# Substitutions in an antibody Fv against Flowering-promoting factor 1-like protein 2

An aspartate flanked by an asparagine and a leucine marks one loop of the target, Flowering-promoting factor 1-like protein 2 from malvids. All structures and binding effects described here are predictions, not measurements.

Target sequence: MSTRRSKVLVYLPTNQVISSYSVLEQILKGLGWERYSGVPDLLQYHKHSSNDLISLPRDFSRFNSVYMYDIVVKNPNVFHVRDM

Starting Fv: VH: QVQLKQSGPGLVQPGGSLSITCTVSGFSLAYYSIHWVRQSPGKGLEWLGVIWFKGKTNYNTPFTSRLSINKDNSKSQVFFKMNSLQSNDTAIYYCARSDLSLLNQLAYWGQGTLVTVSA VL: DIQMTQSPVILSVSPGERVSFSCRASQSINYRLHWYQQRTNGSPRLLIKYALFSASGIPSRFSGSGSGTDFTLSINSVESEDIADYYCQQKSNNFYTFGAGTKLELK

Co-folded model of the target and the binder:
Amino acid sequence: MSTRRSKVLVYLPTNQVISSYSVLEQILKGLGWERYSGVPDLLQYHKHSSNDLISLPRDFSRFNSVYMYDIVVKNPNVFHVRDM
Amino acid sequence: QVQLKQSGPGLVQPGGSLSITCTVSGFSLAYYSIHWVRQSPGKGLEWLGVIWFKGKTNYNTPFTSRLSINKDNSKSQVFFKMNSLQSNDTAIYYCARSDLSLLNQLAYWGQGTLVTVSA
Amino acid sequence: DIQMTQSPVILSVSPGERVSFSCRASQSINYRLHWYQQRTNGSPRLLIKYALFSASGIPSRFSGSGSGTDFTLSINSVESEDIADYYCQQKSNNFYTFGAGTKLELK
């Protein structure tokens, strides 16, 4: 995998790279996101106070920068997309 | 396959009301939000509002007093109603659906409904 | 209120030329900028999402760049089928705003 073209999602408070959905889910739940039982083929999260929906491919290997930027914009000042 | 099919009146008198039904297929309104956008001659595209998958609505500020969006998930229908139309409301009106990929951009569009407000 | 300004109003080019479309936001919108193509008598077609990423089925000659307030859509080699109007669109909070559009025409 080319490190120049690969992106990673970073949790800014701890500078932790998001290495799995297990790590991501733990952080998202701490930010107030809850699992949403919507489309069966997706991993989805919502907040009660918001109309935002995070929708992810179930396979982490398909978690690319498009999803990472969506997470950044839905959680201001919490995440950052960085080159690997 | 995702489709959005629109009804519509075509001609409205000044001060009259516009009603458009957007009938969707290939997806459930329980999981997707539907946006409304219009396009007037020379003005380009103008976002009017949204009915979110949970049923709440947001309207663009100039339209809050005269726009109403409702839906019936079981009938796969979204209902757009706008009151007090004037000549500058002449436009093509579209319903559109966001993408599943979290991007909240308008990936699927209806065919449009031409609405003419004539004096 | 976030205003989107597109320039120029019209671009006239020959087939095979590279062309760039400009879109500027009145305040930072990070990457929340999307590009659409609309051919005569057609509905808008999503081209670029989050400023940078091609939508499904979009030819590789289309690319997007920028962040914050200044965004660019580029076609590296214009084809006759690219004759259309091009719109940028932002989403901030729960509100959407489109630019006024740029018309692409052939010389």
């Amino acid at each position: 995998m080319s490190t120049r073209r690969s992106k990673v999602l970073v949790y800014l408070p701890t500078n932790q790279v998001i290495s799995s959905y297990s790590v991501l889910e733990q952080i998202l739940k701490g930010l107030g996101w809850e699992r949403y039982s919507g489309v069966p083929d997706l991993l989805q999260y919502h907040k009660h106070s918001s109309n935002d929906l995070i929708s992810l491919p179930r396979d982490f290997s398909r978690f690319n920068s498009v999803y990472m930027y969506d997470i950044v914009v839905k959680n201001p000042n919490v995440f950052h997309v960085r080159d690997m | 396959q995702v489709q959005l099919k629109q009804s519509g009146p075509g001609l409205v008198q000044p001060g009259g009301s516009l009603s458009i039904t957007c009938t969707v297929s290939g997806f459930s309104l329980a999981y997707y939000s539907i946006h409304w956008v219009r396009q007037s001659p020379g003005k380009g595209l103008e976002w009017l509002g949204v009915i979110w998958f949970k049923g709440k609505t947001n309207y663009n500020t100039p339209f809050t007093s005269r726009l109403s969006i409702n839906k019936d998930n079981s009938k796969s229908q979204v209902f757009f109603k706008m009151n007090s139309l004037q000549s500058n409301d002449t436009a093509i009106y579209y319903c559109a659906r966001s993408d599943l990929s979290l991007l909240n951009q308008l990936a699927y569009w209806g065919q449009g409904t031409l609405v003419t407000v004539s004096a | 209120d976030i205003q989107m300004t597109q320039s120029p109003v019209i671009l006239s080019v020959s087939p095979g030329e590279r062309v760039s479309f400009s879109c500027r936001a009145s305040q930072s919108i990070n990457y929340r900028l999307h590009w659409y193509q609309q051919r005569t008598n057609g509905s808008p077609r999503l081209l670029i999402k989050y400023a940078l990423f091609s939508a499904s089925g979009i030819p590789s000659r289309f690319s997007g760049s920028g962040s914050g307030t200044d965004f660019t859509l580029s076609i590296n080699s214009v084809e006759s089928e690219d004759i259309a109007d091009y719109y940028c669109q932002q989403k901030s909070n729960n509100f959407y705003t489109f630019g006024a559009g740029t018309k692409l025409e052939l010389k």

Binder residues are labelled HC (heavy chain) or LC (light chain) and numbered sequentially along each chain. Each variant is built on and compared with the working design, the best so far.

## HC p.Tyr31Asn

The starting Fv has no reliable pose, so the contacts of its residues, including this CDR-H1 tyrosine, are unknown. What the substitution produces is essentially unaltered predicted binding. The pose remains unresolved.

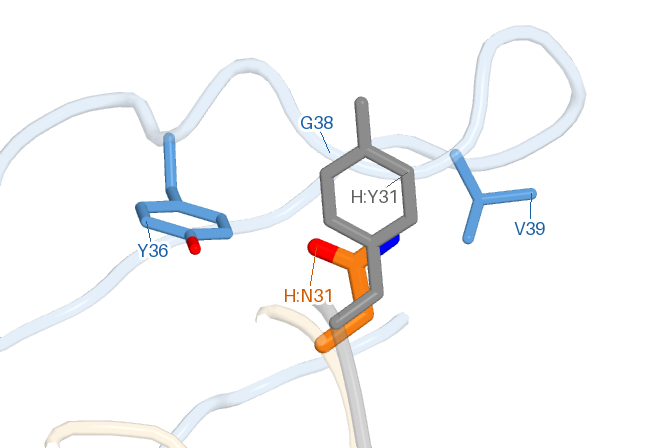
HC p.Tyr31Asn is shown with the old side chain gray, the new one orange, and target Tyr36, Gly38 and Val39 blue. Here and below, any dashes link polar atoms that lie close in one sampled model; the description keeps to bonds found in a majority of the models.

## HC p.Tyr31Asn and HC p.Trp52Thr

The same substitution is paired with removal of a CDR-H2 indole. From what the model says, the pair likely has little effect on binding. With neither complex resolved, the tryptophan's value cannot be judged.

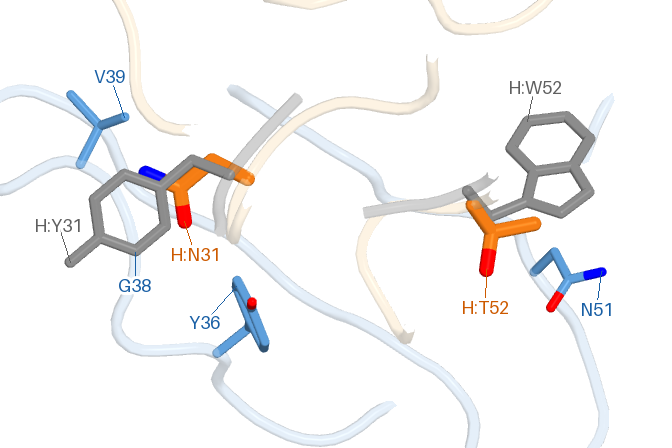
HC p.Tyr31Asn and HC p.Trp52Thr appear with target Tyr36, Gly38, Val39 and Asn51.

## LC p.Tyr31Arg

A cation replaces a CDR-L1 aromatic ring. Bearing this substitution, the Fv is predicted to bind less strongly. No dependable contacts explain the loss.

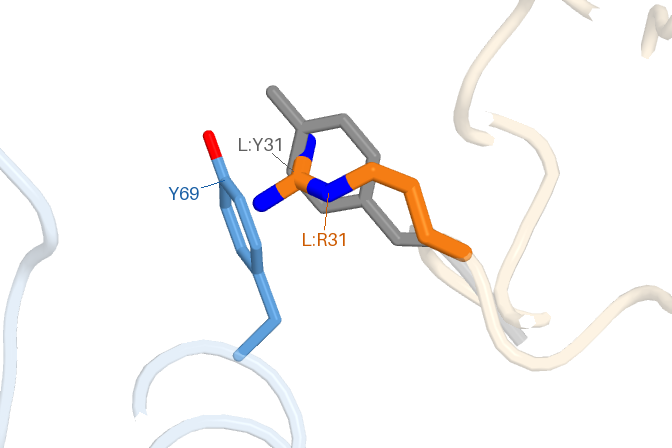
LC p.Tyr31Arg appears with target Tyr69.

## LC p.Asn94Trp

A small CDR-L3 amide becomes a bulky indole. Under this substitution, computed affinity holds roughly steady. The tryptophan finds no lasting target contact.

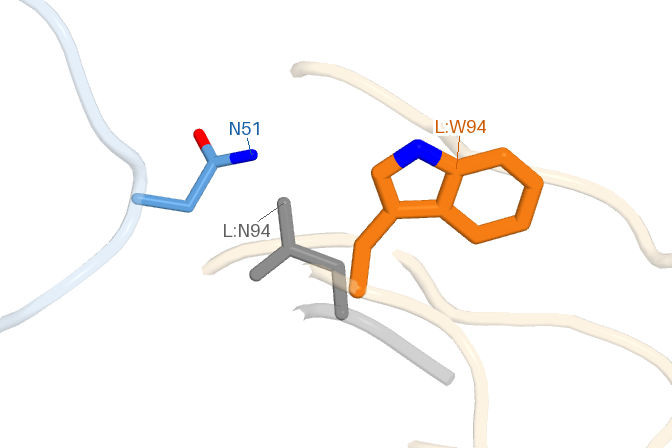
LC p.Asn94Trp appears with target Asn51.

## HC p.Tyr31Gln and HC p.Leu100Tyr

CDR-H1 loses a ring while CDR-H3 gains one. The pair produces little change in modelled binding. HC Gln31 touches target Gly38 and hydrogen-bonds to its backbone. HC Tyr100 lies against target Val39 and Leu53, its own backbone bonding to Ser55. These contacts apparently bring no net advantage.

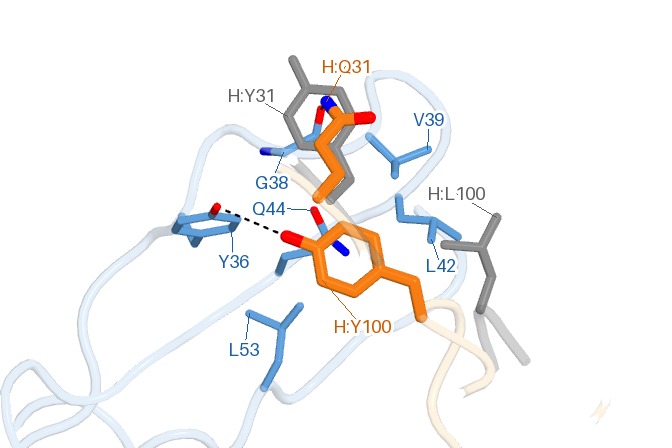
HC p.Leu100Tyr and HC p.Tyr31Gln appear with target Tyr36, Gly38, Val39, Leu42, Gln44 and Leu53.

## HC p.Phe53Ile and LC p.Tyr50His

Aromatic residues in CDR-H2 and CDR-L2 give way to smaller ones. According to the model, this likely diminishes binding. The pose is uncertain, and neither substitution can be blamed individually.

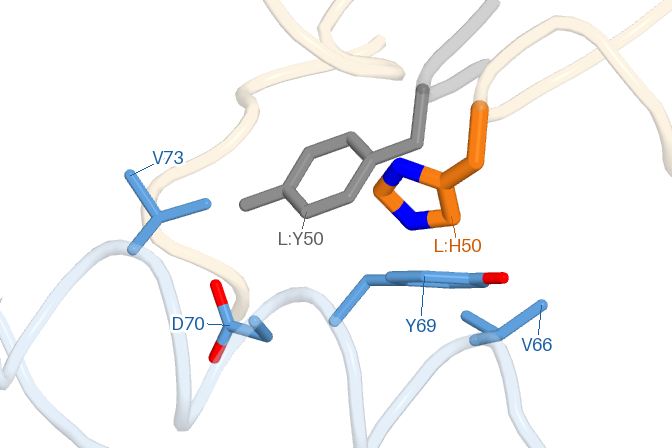
LC p.Tyr50His appears with target Val66, Tyr69, Asp70 and Val73.

## HC p.Lys54Asp and HC p.Leu100Phe

A CDR-H2 charge reversal accompanies a new CDR-H3 ring. Bearing both, the Fv is expected to bind less strongly. No trustworthy pose shows why.

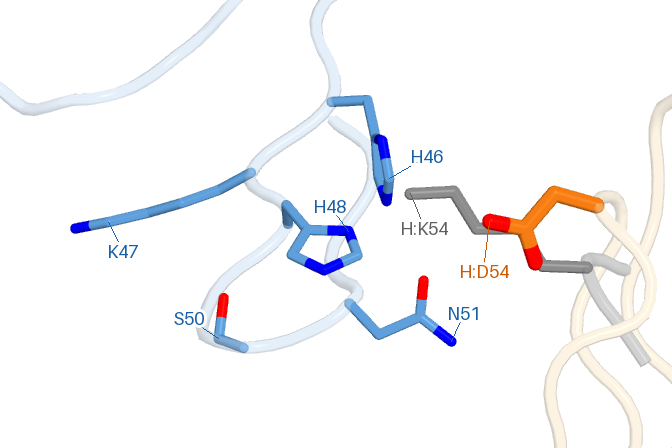
HC p.Lys54Asp appears with target His46, Lys47, His48, Ser50 and Asn51.

## HC p.Leu103Asn

Still on the starting Fv, a CDR-H3 leucine becomes an amide of similar size. Under this substitution, predicted affinity goes up, and the variant becomes the working design. A defined pose emerges, with HC Asn103 hydrogen-bonded to target Asp52. A hydrogen-bond donor plausibly helps position the Fv on this polar loop.

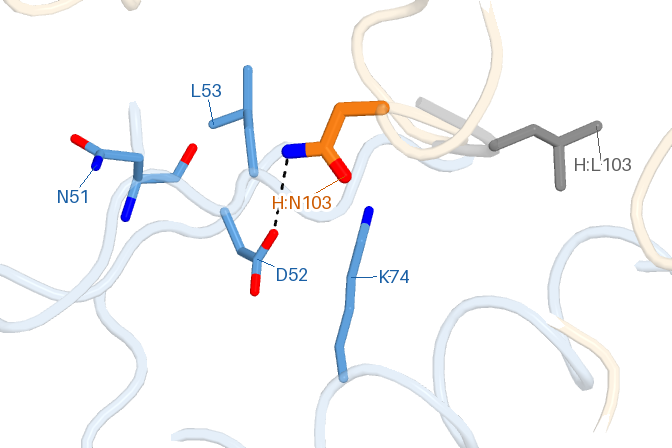
HC p.Leu103Asn appears with target Asn51, Asp52, Leu53 and Lys74, the old binder superposed on the new pose.

## HC p.Lys56Asn

HC Lys56 in CDR-H2 only grazes target Asn51. What its replacement produces is much the same predicted binding. HC Asn56 hydrogen-bonds to target Asn51, and HC Asn104 to target Asp70, but HC Lys54 loses its bond to target His46. These changes may cancel, and the substitution is not kept.

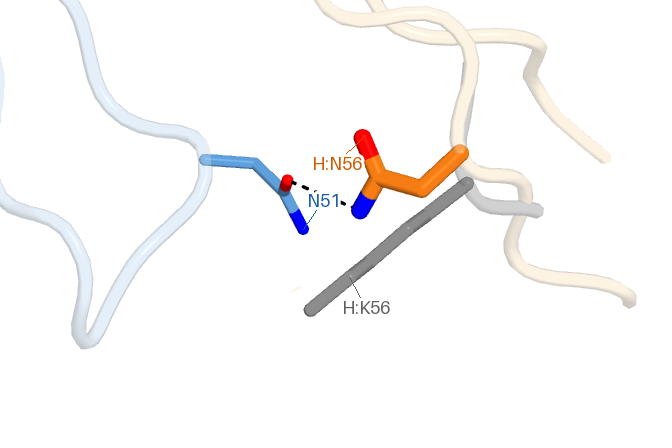
HC p.Lys56Asn appears with target Asn51.

## LC p.Ser92Asp

LC Ser92 in CDR-L3 has no persistent target contact. From what the model says, aspartate likely leaves binding about the same. It also lacks a partner, which may explain the tolerance, although HC Asn103 gains a hydrogen bond to target Lys74. Serine stays.

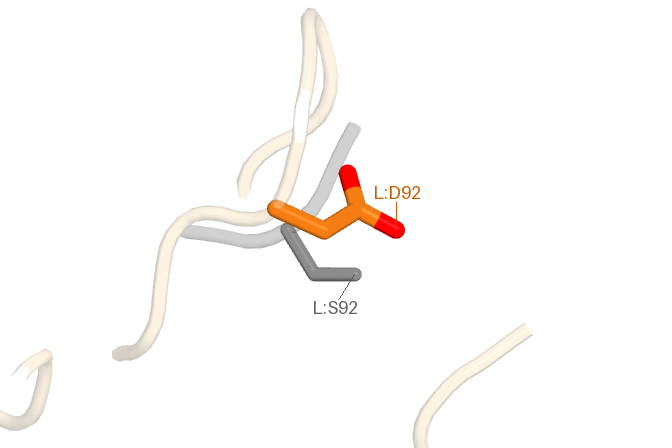
LC p.Ser92Asp has no target residue near enough to draw.

## HC p.Asn58Trp

HC Asn58 in CDR-H2 brushes target Asn51. Bearing tryptophan here, the Fv is predicted to bind more strongly, and the substitution is carried forward.

The indole rests against target Ser50 and Asn51, and the pose shifts. HC Trp52 gains packing with target His46 and Leu53, HC Lys54 trades target His46 for Tyr36, and HC Ala30 loses its backbone hydrogen bond to target Tyr36. Broader coverage of the loop by the two tryptophans probably outweighs the lost bonds.

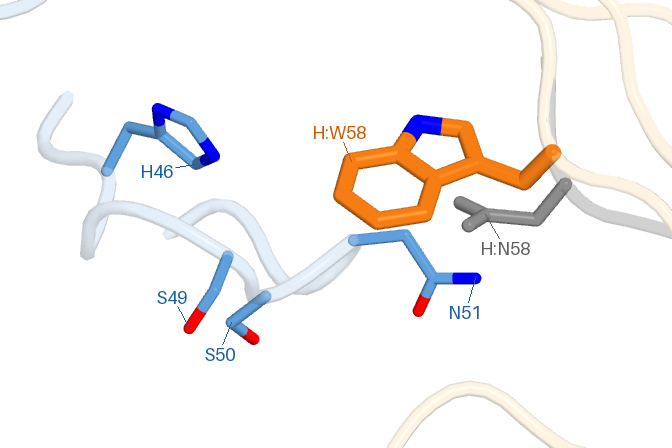
HC p.Asn58Trp appears with target His46, Ser49, Ser50 and Asn51, the old binder superposed on the new pose.

## LC p.Lys91Arg

LC Lys91 in CDR-L3 forms a salt bridge with target Asp52 and hydrogen-bonds to both the backbone and side chain of target Asn51. With arginine, computed affinity goes down.

The salt bridge survives, but both hydrogen bonds disappear. HC Trp52 also loses target His46 and Leu53, and HC Asn104 its bond to target Asp70. The broad guanidinium seems to fit poorly where lysine's compact ammonium serves several acceptors.

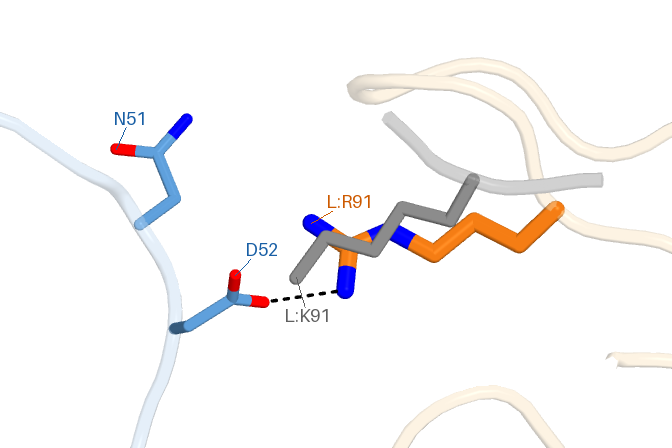
LC p.Lys91Arg appears with target Asn51 and Asp52.

## HC p.Tyr32Phe and HC p.Asn104Asp

HC Tyr32 in CDR-H1 has no stable target contact, while HC Asn104 in CDR-H3 hydrogen-bonds to target Asp70. What the pair produces is far tighter predicted binding, and both enter the working design.

The contacts do not explain this. HC Phe32 remains unengaged, and HC Asp104 sits near target Asp52 and Asp70, where repulsion would be expected. Nearby target Lys74 might offset the charge, but neither substitution can be credited alone.

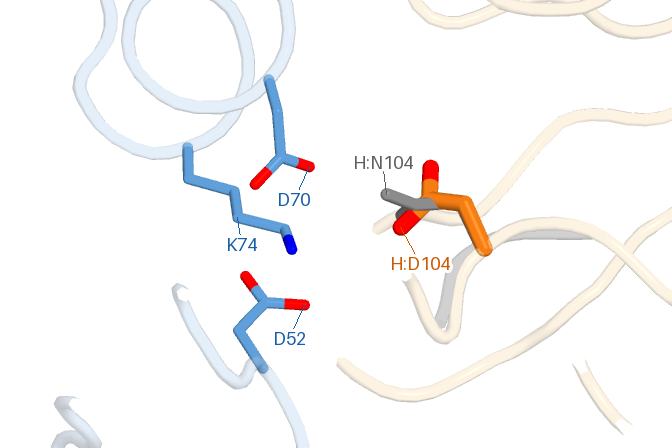
HC p.Asn104Asp appears with target Asp52, Asp70 and Lys74.

## HC p.Ser101Tyr and HC p.Gln105Val

In CDR-H3, HC Ser101 touches only target Ser55, and HC Gln105 has no consistent partner. The model indicates that the pair likely enhances binding, and both are retained.

HC Tyr101 spans target Leu42, Ser55, Leu56, Pro57 and Tyr67, while HC Val105 stays out of steady contact. Packing develops between HC Asn103 and target Leu53 and between LC Lys91 and target Asn51, while LC Tyr50 leaves target Val66. The ring plausibly fills a largely hydrophobic patch, although its contribution is not isolated here.

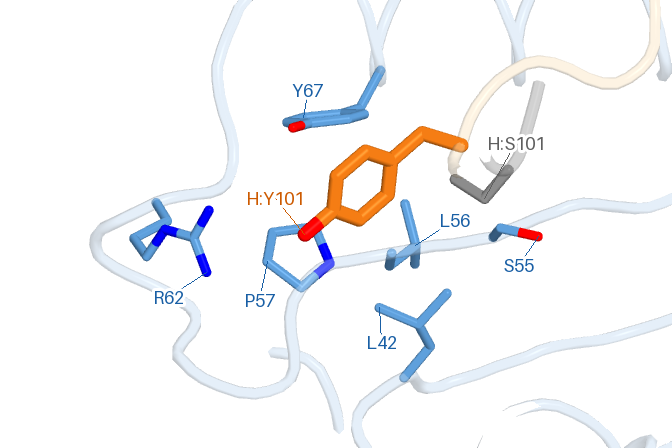
HC p.Ser101Tyr appears with target Leu42, Ser55, Leu56, Pro57, Arg62 and Tyr67.

## HC p.Asn103Val and LC p.Tyr50Phe

HC Asn103 touches target Leu53 and hydrogen-bonds to target Lys74 and the Asn51 backbone. LC Tyr50 lies against target Asp70 and Val73, hydrogen-bonding to the former. Bearing both substitutions, the Fv binds with about unchanged predicted strength, and neither is kept.

Both positions lose their hydrogen bonds, and HC Trp52 and LC Lys91 lose some loop contacts. HC Val103 still meets target Leu53, while LC Phe50 adds target Val66 and Tyr69. Nonpolar packing may compensate.

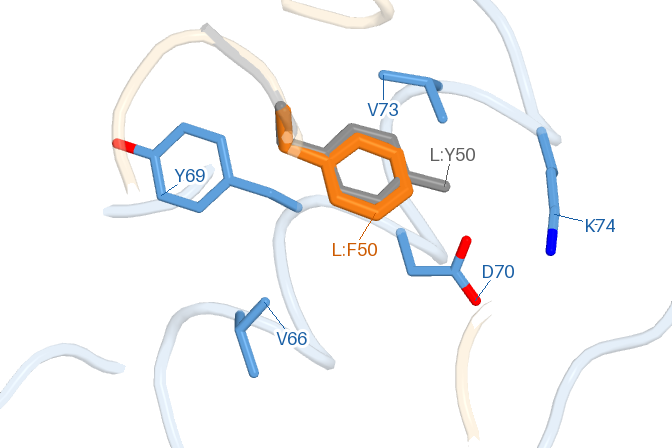
LC p.Tyr50Phe appears with target Val66, Tyr69, Asp70, Val73 and Lys74.

## HC p.Tyr101Trp

HC Tyr101 covers target Leu42, Ser55, Leu56, Pro57 and Tyr67. Under this substitution, modelled affinity holds about steady. Tryptophan reaches the same residues, and HC Leu102 picks up target Val66. Tyrosine seems large enough already and remains in place.

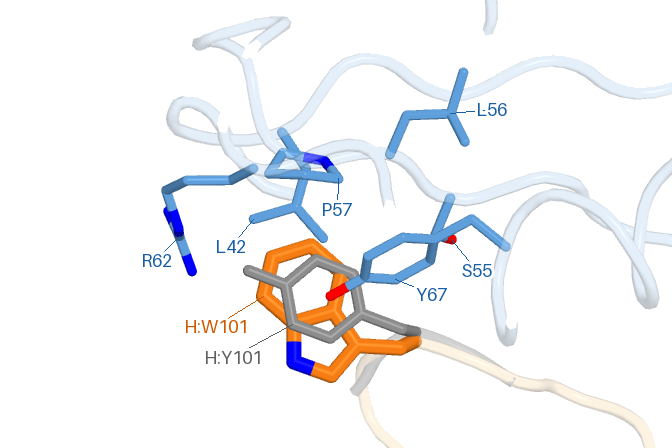
HC p.Tyr101Trp appears with target Leu42, Ser55, Leu56, Pro57, Arg62 and Tyr67.

## HC p.Tyr101Ile and LC p.Tyr96Ile

Isoleucine replaces both the tyrosine on that patch and a CDR-L3 tyrosine that skims target Asn51. The pair produces weaker predicted binding.

HC Ile101 misses target Leu56 and Pro57, and LC Ile96 holds no contact. HC Trp52 loses target Asp52, HC Phe53 loses target Gly38, and HC Asp104 is no longer close to target Asp70. Shorter reach at HC 101 would fit the similar results of the two aromatic residues, but the LC substitution may contribute.

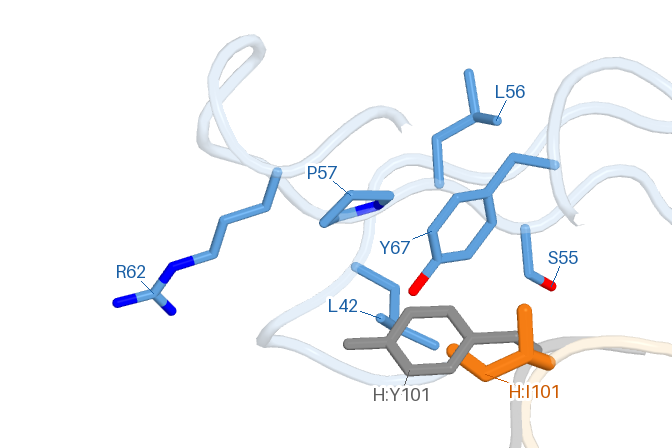
HC p.Tyr101Ile appears with target Leu42, Ser55, Leu56, Pro57, Arg62 and Tyr67.

## The resulting design

The best design carries HC p.Tyr32Phe, p.Asn58Trp, p.Ser101Tyr, p.Leu103Asn, p.Asn104Asp and p.Gln105Val, with the LC unchanged. Its interface is confidently modelled, and its predicted binding is far stronger than that of the starting Fv.

Final Fv: VH: QVQLKQSGPGLVQPGGSLSITCTVSGFSLAYFSIHWVRQSPGKGLEWLGVIWFKGKTWYNTPFTSRLSINKDNSKSQVFFKMNSLQSNDTAIYYCARSDLYLNDVLAYWGQGTLVTVSA VL: DIQMTQSPVILSVSPGERVSFSCRASQSINYRLHWYQQRTNGSPRLLIKYALFSASGIPSRFSGSGSGTDFTLSINSVESEDIADYYCQQKSNNFYTFGAGTKLELK

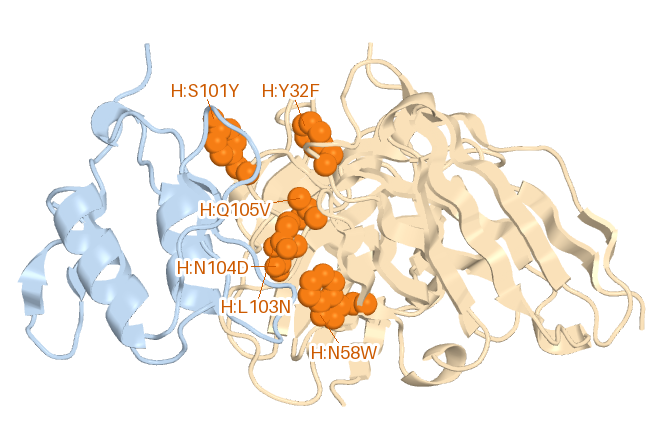
The whole complex shows the target in pale blue, the binder in pale orange and the substituted side chains as orange spheres.

## What the predictions favor

At the target's Ser50–Leu53 loop, the predictions favor polar contacts from LC Lys91 and HC Asn103, with broad aromatic packing from HC Trp58. HC Trp52 and LC Asn94 also engage this loop, though they are varied only before a pose is established. The target patch around Leu42, Pro57 and Tyr67 suits tyrosine or tryptophan at HC 101. The target helix from Ser65 to Val73 meets the rings of LC Tyr31, Tyr50 and Phe53, while LC Arg32 forms another salt bridge with target Asp52.

The predictions also favor keeping HC Phe32 and Asp104 together, despite the apparent charge conflict. They disfavor arginine at LC 91, leucine at HC 103, and paired isoleucines at HC 101 and LC 96. In the starting Fv, they also disfavor LC p.Tyr31Arg, HC p.Phe53Ile with LC p.Tyr50His, and HC p.Lys54Asp with HC p.Leu100Phe.